Refining a nanobody against a DUF6362 protein

The target was the DUF6362 domain-containing protein from Rhodobacterales.

Target sequence: MTDWTPDLVEERLAEAAFVLKRLPEPRRQGYFSTWPEMVYSFADKVGQEPRPMRVLPSPLAISRMEETLTWTACLEPIDGKIVWMKAHGERWKEICWAVGLQRSAAHQHWQFGISVIALTLNRRRFNRNMSKRRVIELAAGA

Starting nanobody, numbered sequentially along the chain: QVQLQESGGGLVQAGGSLRLSCAASGNIKGLYPVGWYRQAPGKEREFVAAILSRDRTDYADSVKGRFTISRDNAKNTVYLQMNSLKPEDTAVYYCASGGERYWGQGTQVTVSS

Backbone model:
Amino acid sequence: MTDWTPDLVEERLAEAAFVLKRLPEPRRQGYFSTWPEMVYSFADKVGQEPRPMRVLPSPLAISRMEETLTWTACLEPIDGKIVWMKAHGERWKEICWAVGLQRSAAHQHWQFGISVIALTLNRRRFNRNMSKRRVIELAAGA
Amino acid sequence: QVQLQESGGGLVQAGGSLRLSCAASGNIKGLYPVGWYRQAPGKEREFVAAILSRDRTDYADSVKGRFTISRDNAKNTVYLQMNSLKPEDTAVYYCASGGERYWGQGTQVTVSS
């Protein structure tokens, strides 16, 4: 069983965002048609990319991206949006503006989101009434 | 803000080898994925290879089996080992990070026949 850390989760999310932005427009739209609402706003921004490279990602890269895209299903909409914007490489200024939060709050939501994903992937139990700080500490192995 | 500096380009004969380096500095948190791209005169910039995560790489079909991307985390440097070079590989090579938000200045690779 893989021991997922928040850092490994972050790396895979960034990988997925990178692969997604390199897909042709029709294929990207296919992924967004069944996704949670917060992913639609991310998809709109991705669709405004500069002219893409002509070389498609490998089948394995696409398969890993598809797996990773399911991970945010366990998150509240605001946490999922922050996690995906960060994975896409958005600056904290842009993220804060998009979700209406101060930097410290947005950063905590982000840490919480990746921590929840890590705990879920490790099949570790946690109390959903725990504070965000406690969940973050648990995911870091404290 | 990530700063990227390519090096290792030059003139090489067909069939030869060259290793490019992409050294990263500044705020390197979230440096990966890192990709290599190239642009030949009169052509659009094209994807060459990327290191997507600790254990995942991706390559353009035209370079598979000849090029290898790797990283040295201690030096915050990504390498592109280019073997069995062909004249068609002649281009300016760029590295990019942060979802292609940060680019180096490029390094020229020239493969003579």
């Amino acid at each position: 069983m893989t021991d997922w850390t928040p850092d490994l989760v972050e790396e895979r999310l960034a990988e997925a965002a990178f692969v997604l932005k390199r897909l042709p427009e029709p294929r990207r739209q296919g992924y967004f048609s069944t996704w949670p609402e917060m992913v639609y706003s991310f998809a709109d921004k991705v669709g405004q990319e500069p002219r893409p490279m002509r070389v498609l990602p490998s089948p394995l890269a696409i398969s890993r991206m598809e797996e990773t895209l399911t991970w945010t299903a366990c998150l509240e909409p605001i946490d999922g949006k922050i996690v995906w914007m960060k994975a896409h490489g958005e600056r904290w200024k842009e993220i804060c503006w998009a979700v209406g939060l101060q930097r410290s709050a947005a950063h905590q939501h982000w840490q919480f989101g990746i921590s929840v994903i890590a705990l879920t992937l490790n099949r570790r139990r946690f109390n959903r009434n725990m504070s965000k700080r406690r969940v973050i500490e648990l995911a870091a192995g404290a | 803000q990530v700063q990227l500096q390519e090096s290792g380009g030059g003139l090489v004969q067909a069939g030869g080898s060259l290793r490019l380096s992409c050294a990263a500095s500044g705020n390197i948190k979230g440096l990966y994925p890192v990709g290599w791209y190239r642009q030949a005169p009169g052509k659009e910039r094209e994807f060459v290879a990327a290191i997507l995560s600790r254990d995942r790489t991706d390559y353009a079909d035209s370079v598979k089996g000849r090029f290898t991307i790797s990283r040295d985390n201690a030096k915050n440097t990504v390498y592109l080992q280019m073997n069995s070079l062909k004249p068609e590989d002649t281009a300016v090579y760029y590295c990019a990070s942060g979802g292609e938000r940060y680019w180096g200045q490029g390094t020229q690779v020239t493969v003579s026949s």

All structures here were computed rather than measured, so every effect on binding is a prediction.

The first step was L52F, in CDR2, where leucine lay against the target's helical residues Glu15 and Phe18. The swap was predicted to impair binding, and the starting design remained the running best. The variant had no reliable placement on the target, so any explanation is tentative, but the aromatic ring may have been too bulky.

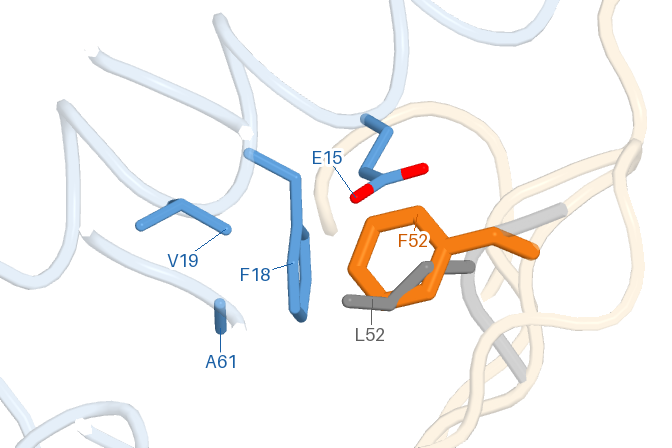
L52F laid onto the earlier pose near target Glu15 and Phe18, with the old side chain gray, the new one orange and target residues blue. Each close-up shows one of several predicted models, with close polar atoms joined by dashes; the text counts only contacts that most of the models share.

The next step combined D58E in CDR2 with G99N and R101A in CDR3. Asp58 had hydrogen-bonded to target Ser58, the Gly99 backbone to target Lys21, and Arg101 to the backbone of target Gly89, close to the like-charged Arg91. The modelled interface improved, and all three swaps were kept. Asn99 hydrogen-bonded to the target backbone at Ala14 and Ala87 and rested against Phe18 and His88. Ala101 made a backbone hydrogen bond to Arg91, while Glu58 only grazed the target. Adding an amide and removing a repulsive charge both plausibly helped, though their effects could not be separated.

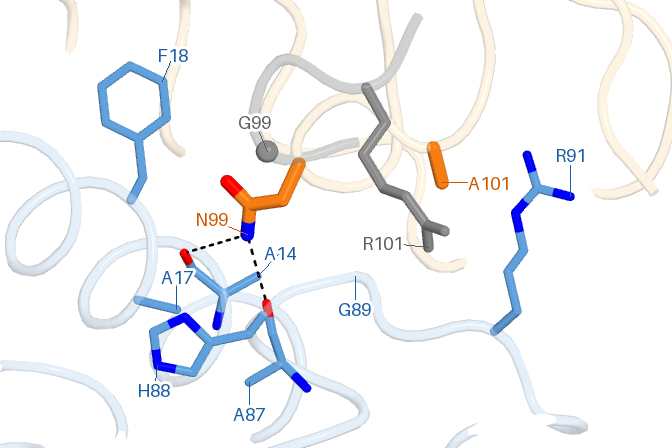
G99N and R101A with target Ala14, Phe18, Ala87, His88, Gly89 and Arg91.

Then came Y32R in CDR1, with G98D and N99M in CDR3. Tyr32 and Gly98 had brushed target Ala14 and Gly89 respectively, and Asn99 made the bonds just described. Binding was predicted to be severely impaired, and the swaps were dropped. No dependable pose emerged. Methionine cannot reproduce the amide's hydrogen bonds, but either new charge could also have been responsible.

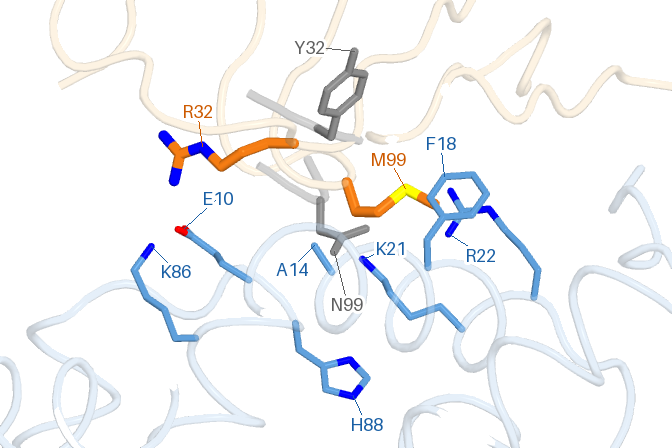
N99M and Y32R laid onto the earlier pose, near target Glu10, Ala14, Phe18 and His88.

R56I replaced a CDR2 arginine that lay against target Leu60 and Arg64. This swap was predicted to improve binding and joined the running best. Isoleucine touched both residues without bringing a positive charge up to Arg64, so the likely benefit was nonpolar contact freed of repulsion.

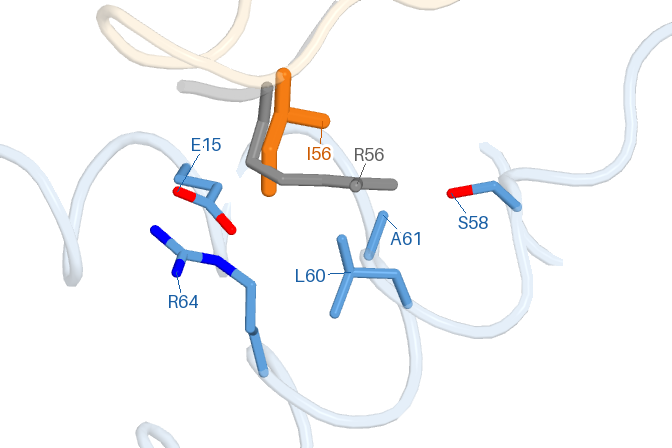
R56I beside target Leu60, Ala61 and Arg64.

P33V, I56G and A101R were tried together. Pro33 in CDR1 had sat against target Ala14 and Phe18, Ile56 against Leu60 and Arg64, and Ala101 beside Gly89 and Arg91. The modelled interface was essentially unchanged in quality, so the running best stood. Val33 held only Phe18, Gly56 had no steady partner, and Arg101 regained both its bond to Gly89 and its proximity to Arg91. Binder Tyr32 picked up contacts with target Glu10 and Ala14, perhaps offsetting the losses.

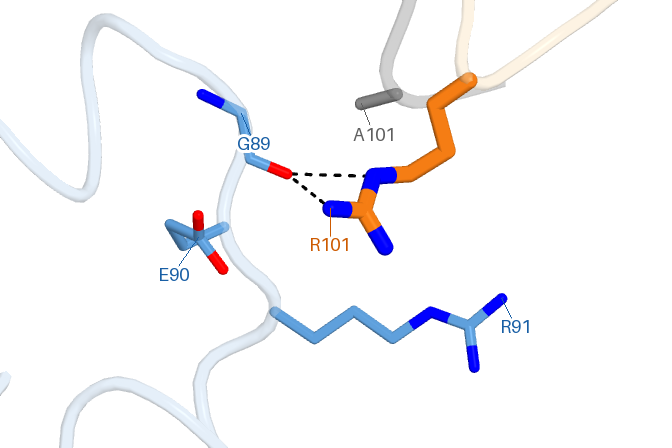
A101R with target Gly89, Glu90 and Arg91.

K29E reversed the charge of a CDR1 lysine that formed a salt bridge with target Asp7. The modelled interface improved, and the swap was carried forward. Glu29 paired with target Lys86 and lay against Trp110, despite coming near the like-charged Glu10. In CDR2, Ser53 and Arg54 gained contacts with target Glu11, and Ile56 with Glu15. The benefit may have come from the new partners or from this small resettling of the nanobody.

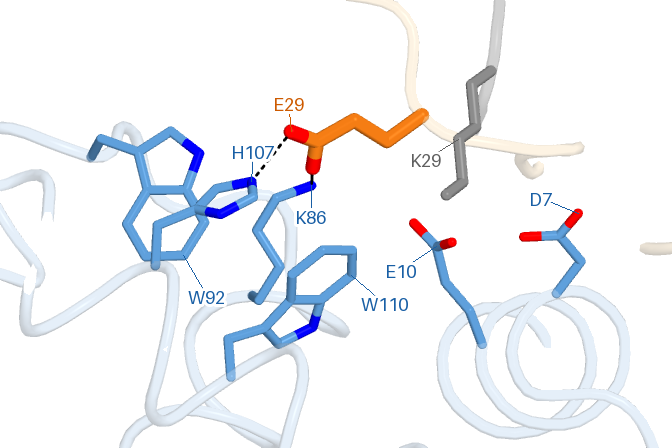
K29E among target Asp7, Glu10, Lys86 and Trp110.

Next door, I28T altered a CDR1 residue with no steady target contact. It was predicted to leave binding about the same and was not kept. Thr28 also stayed clear of the target. Binder Glu29 lost its salt bridge to Lys86 and touched target His107, with no evident net cost, which suggested that the bridge was not essential.

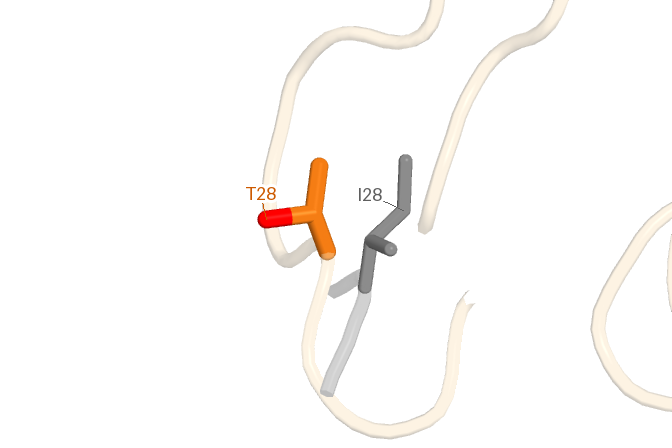
I28T, with no target residue close enough to be drawn.

A50L enlarged a CDR2 alanine that sat against target Phe18. The modelled interface deteriorated sharply, and Ala50 stayed. The variant could not be placed with confidence. Most likely the alanine already filled the space beside the ring, leaving no room for leucine.

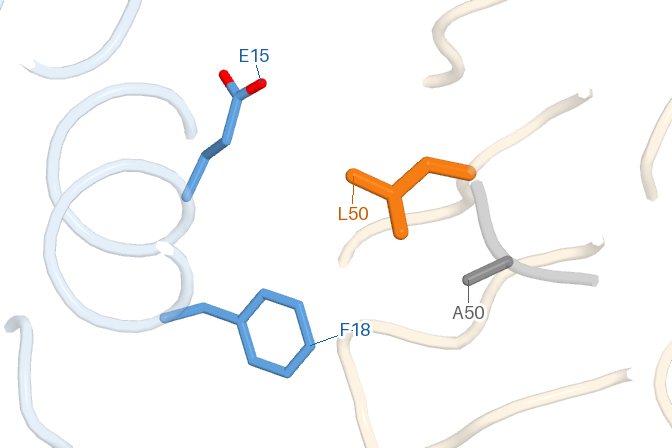
A50L next to target Glu15 and Phe18.

L52F was then tried on the updated running best, where Leu52 still touched target Glu15 and Phe18. Again it was predicted to impair binding and was set aside. This time Phe52 reached both residues, but binder Arg54 lost its salt bridge and backbone hydrogen bond to target Glu11, which paired with binder Arg71 instead. The larger ring appeared to fit only by disturbing the rest of the loop.

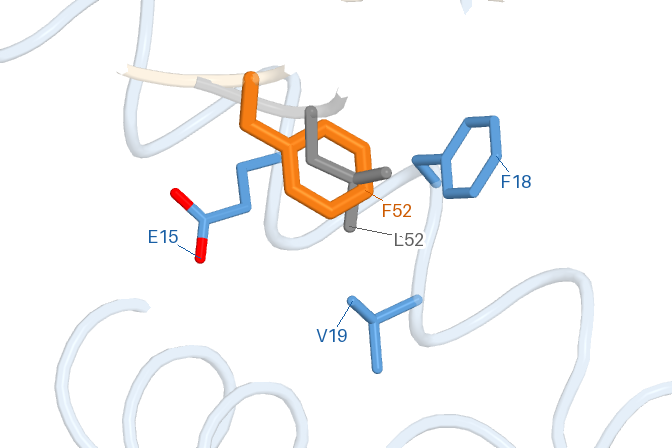
L52F against target Glu15, Phe18 and Val19.

Another step brought together G30S and V34I in CDR1 and I56V in CDR2. Gly30 had skimmed target Glu10, Val34 had no steady partner, and Ile56 touched target Glu15, Leu60 and Arg64. Together they were predicted to improve binding, giving a new running best. Ser30 and Ile34 engaged the target no more than their predecessors. Val56 kept Glu15 and Arg64 but let go of Leu60, and binder Ser53 settled against Glu15. These small changes did not clearly explain the gain or single out a swap.

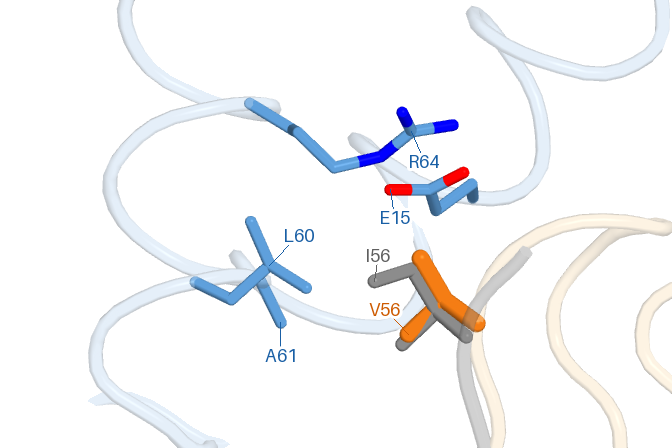
I56V with target Glu15, Leu60 and Arg64.

L52I exchanged the leucine on target Glu15 and Phe18 for its isomer. The modelled interface deteriorated greatly, and leucine was retained. Ile52 touched the same residues, while binder Asn99 lost contact with target His88 and binder Phe47 gained Pro52. That hardly accounted for so large an effect. Isoleucine branches closer to the backbone, so the site may have been sensitive to shape as well as size.

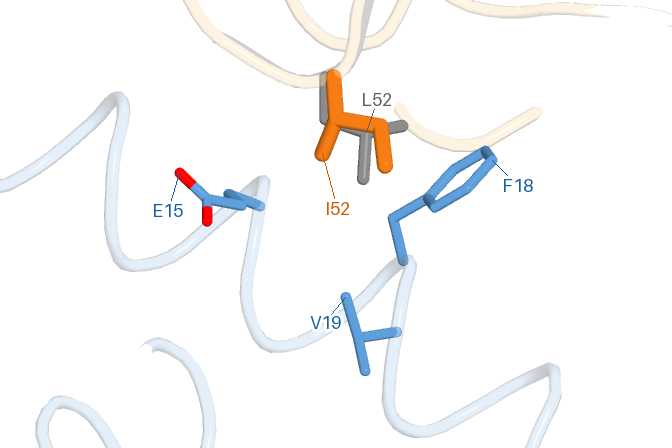
L52I beside target Glu15, Phe18 and Val19.

L52K put a positive charge in place of the same leucine, between target Glu15 and Phe18. A large impairment of binding was predicted, and the swap was discarded. No trustworthy pose was found, although lysine might in principle have paired with Glu15. Along with the phenylalanine and isoleucine variants, this pointed to a snug site suited to leucine's particular shape.

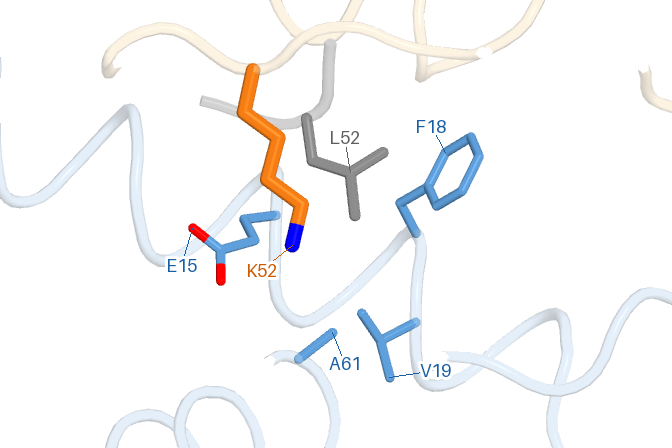
L52K laid onto the earlier pose, near target Glu15 and Phe18.

V56R restored the original arginine where valine now touched target Glu15 and Arg64. The modelled interface deteriorated badly, so Val56 remained. Arg56 hydrogen-bonded to target Ser58 and reached Leu60, but once more set its charge beside Arg64. Binder Ser53 also lost its packing against Glu15, and binder Glu100 its salt bridge to target Lys21. Both direct comparisons with arginine thus supported repulsion as the problem here.

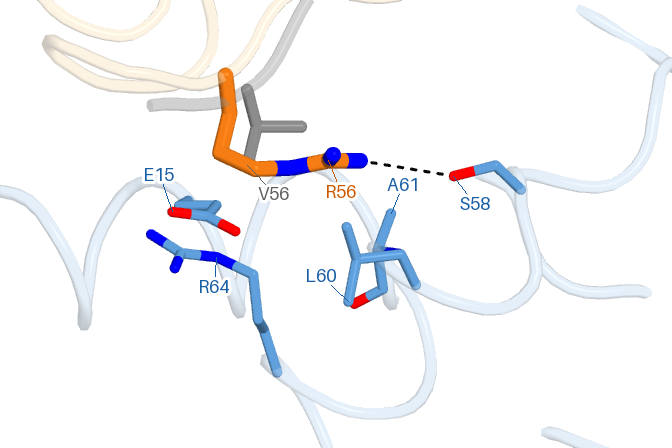
V56R with target Glu15, Ser58, Leu60 and Arg64.

P33Q, R54H and Y102S changed a residue in each CDR. Pro33 had rested on target Ala14 and Phe18, Arg54 touched Leu8 and formed a salt bridge with Glu11, and Tyr102 lay against Arg91. The combination was predicted to impair binding heavily and was not adopted. It yielded no credible pose. Nonpolar packing, an ion pair and an aromatic contact were all put at risk at once, so no single swap could be blamed.

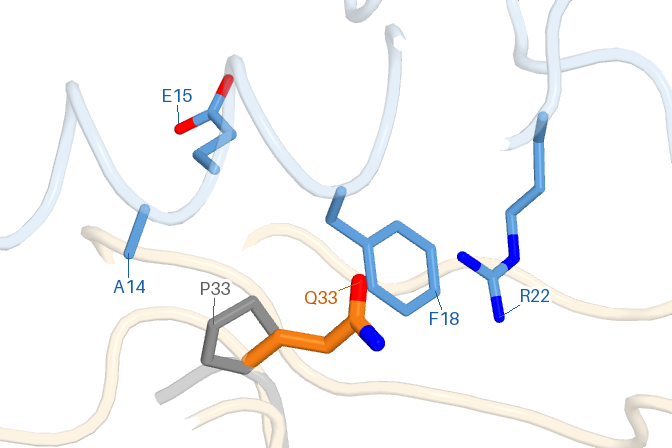
P33Q laid onto the earlier pose, near target Ala14, Glu15 and Phe18.

R54K kept the charge of that CDR2 arginine, which touched target Leu8 and bound Glu11 through both side chain and backbone. The modelled interface deteriorated, and the running best was unchanged. Lys54 retained only the backbone hydrogen bond. Arginine's longer reach and flat guanidinium group were probably needed for the salt bridge and the packing.

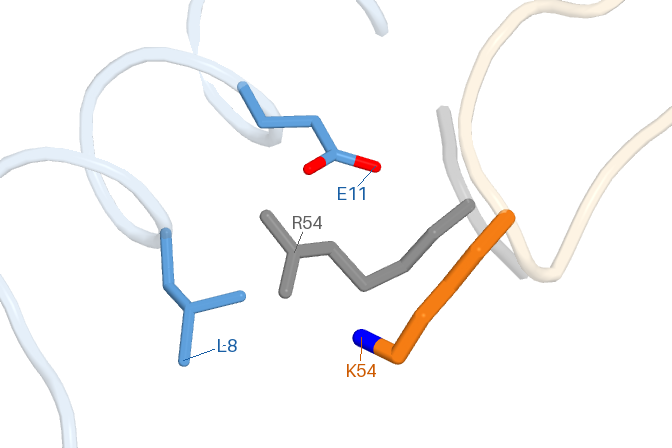
R54K with target Leu8 and Glu11.

The best design overall carried K29E, G30S, V34I, R56V, D58E, G99N and R101A. It was predicted to bind far better than the start, with a confidently modelled interface.

Final sequence: QVQLQESGGGLVQAGGSLRLSCAASGNIESLYPIGWYRQAPGKEREFVAAILSRDVTEYADSVKGRFTISRDNAKNTVYLQMNSLKPEDTAVYYCASGNEAYWGQGTQVTVSS

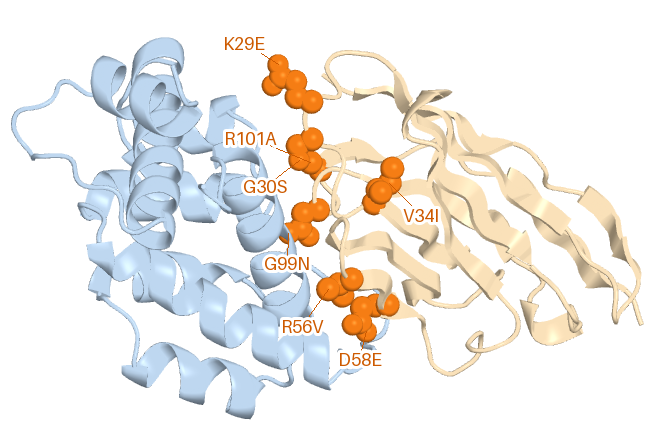
The final complex, with the target pale blue, the binder pale orange and side chains that differ from the start as orange spheres.

The predictions favored a binder fitted closely around the target helix bearing Glu11, Glu15 and Phe18. Target Phe18 was surrounded by binder Pro33, Phe47, Ala50, Leu52 and Asn99. Position 50 needed to stay small, and position 52 preferred leucine to an aromatic, beta-branched or charged replacement. Target Glu11 was better served by arginine than lysine at binder position 54, while binder Ser53 hydrogen-bonded to Glu15. Near target Arg64, position 56 favored valine or isoleucine, with binder Asp55 supplying the opposite charge.

In CDR3, the favored design had an amide at position 99 to reach the target backbone at Ala14 and Ala87, and alanine at 101 beside Arg91, though neither swap was tested alone. Binder Glu100 paired with target Lys21, Arg22 and Arg51. Glutamate was preferred to lysine at binder position 29, even though its contacts did not persist in the final model. Above all, the predictions argued against crowding Phe18, reshaping Leu52, shortening Arg54 or placing a positive charge next to target Arg64.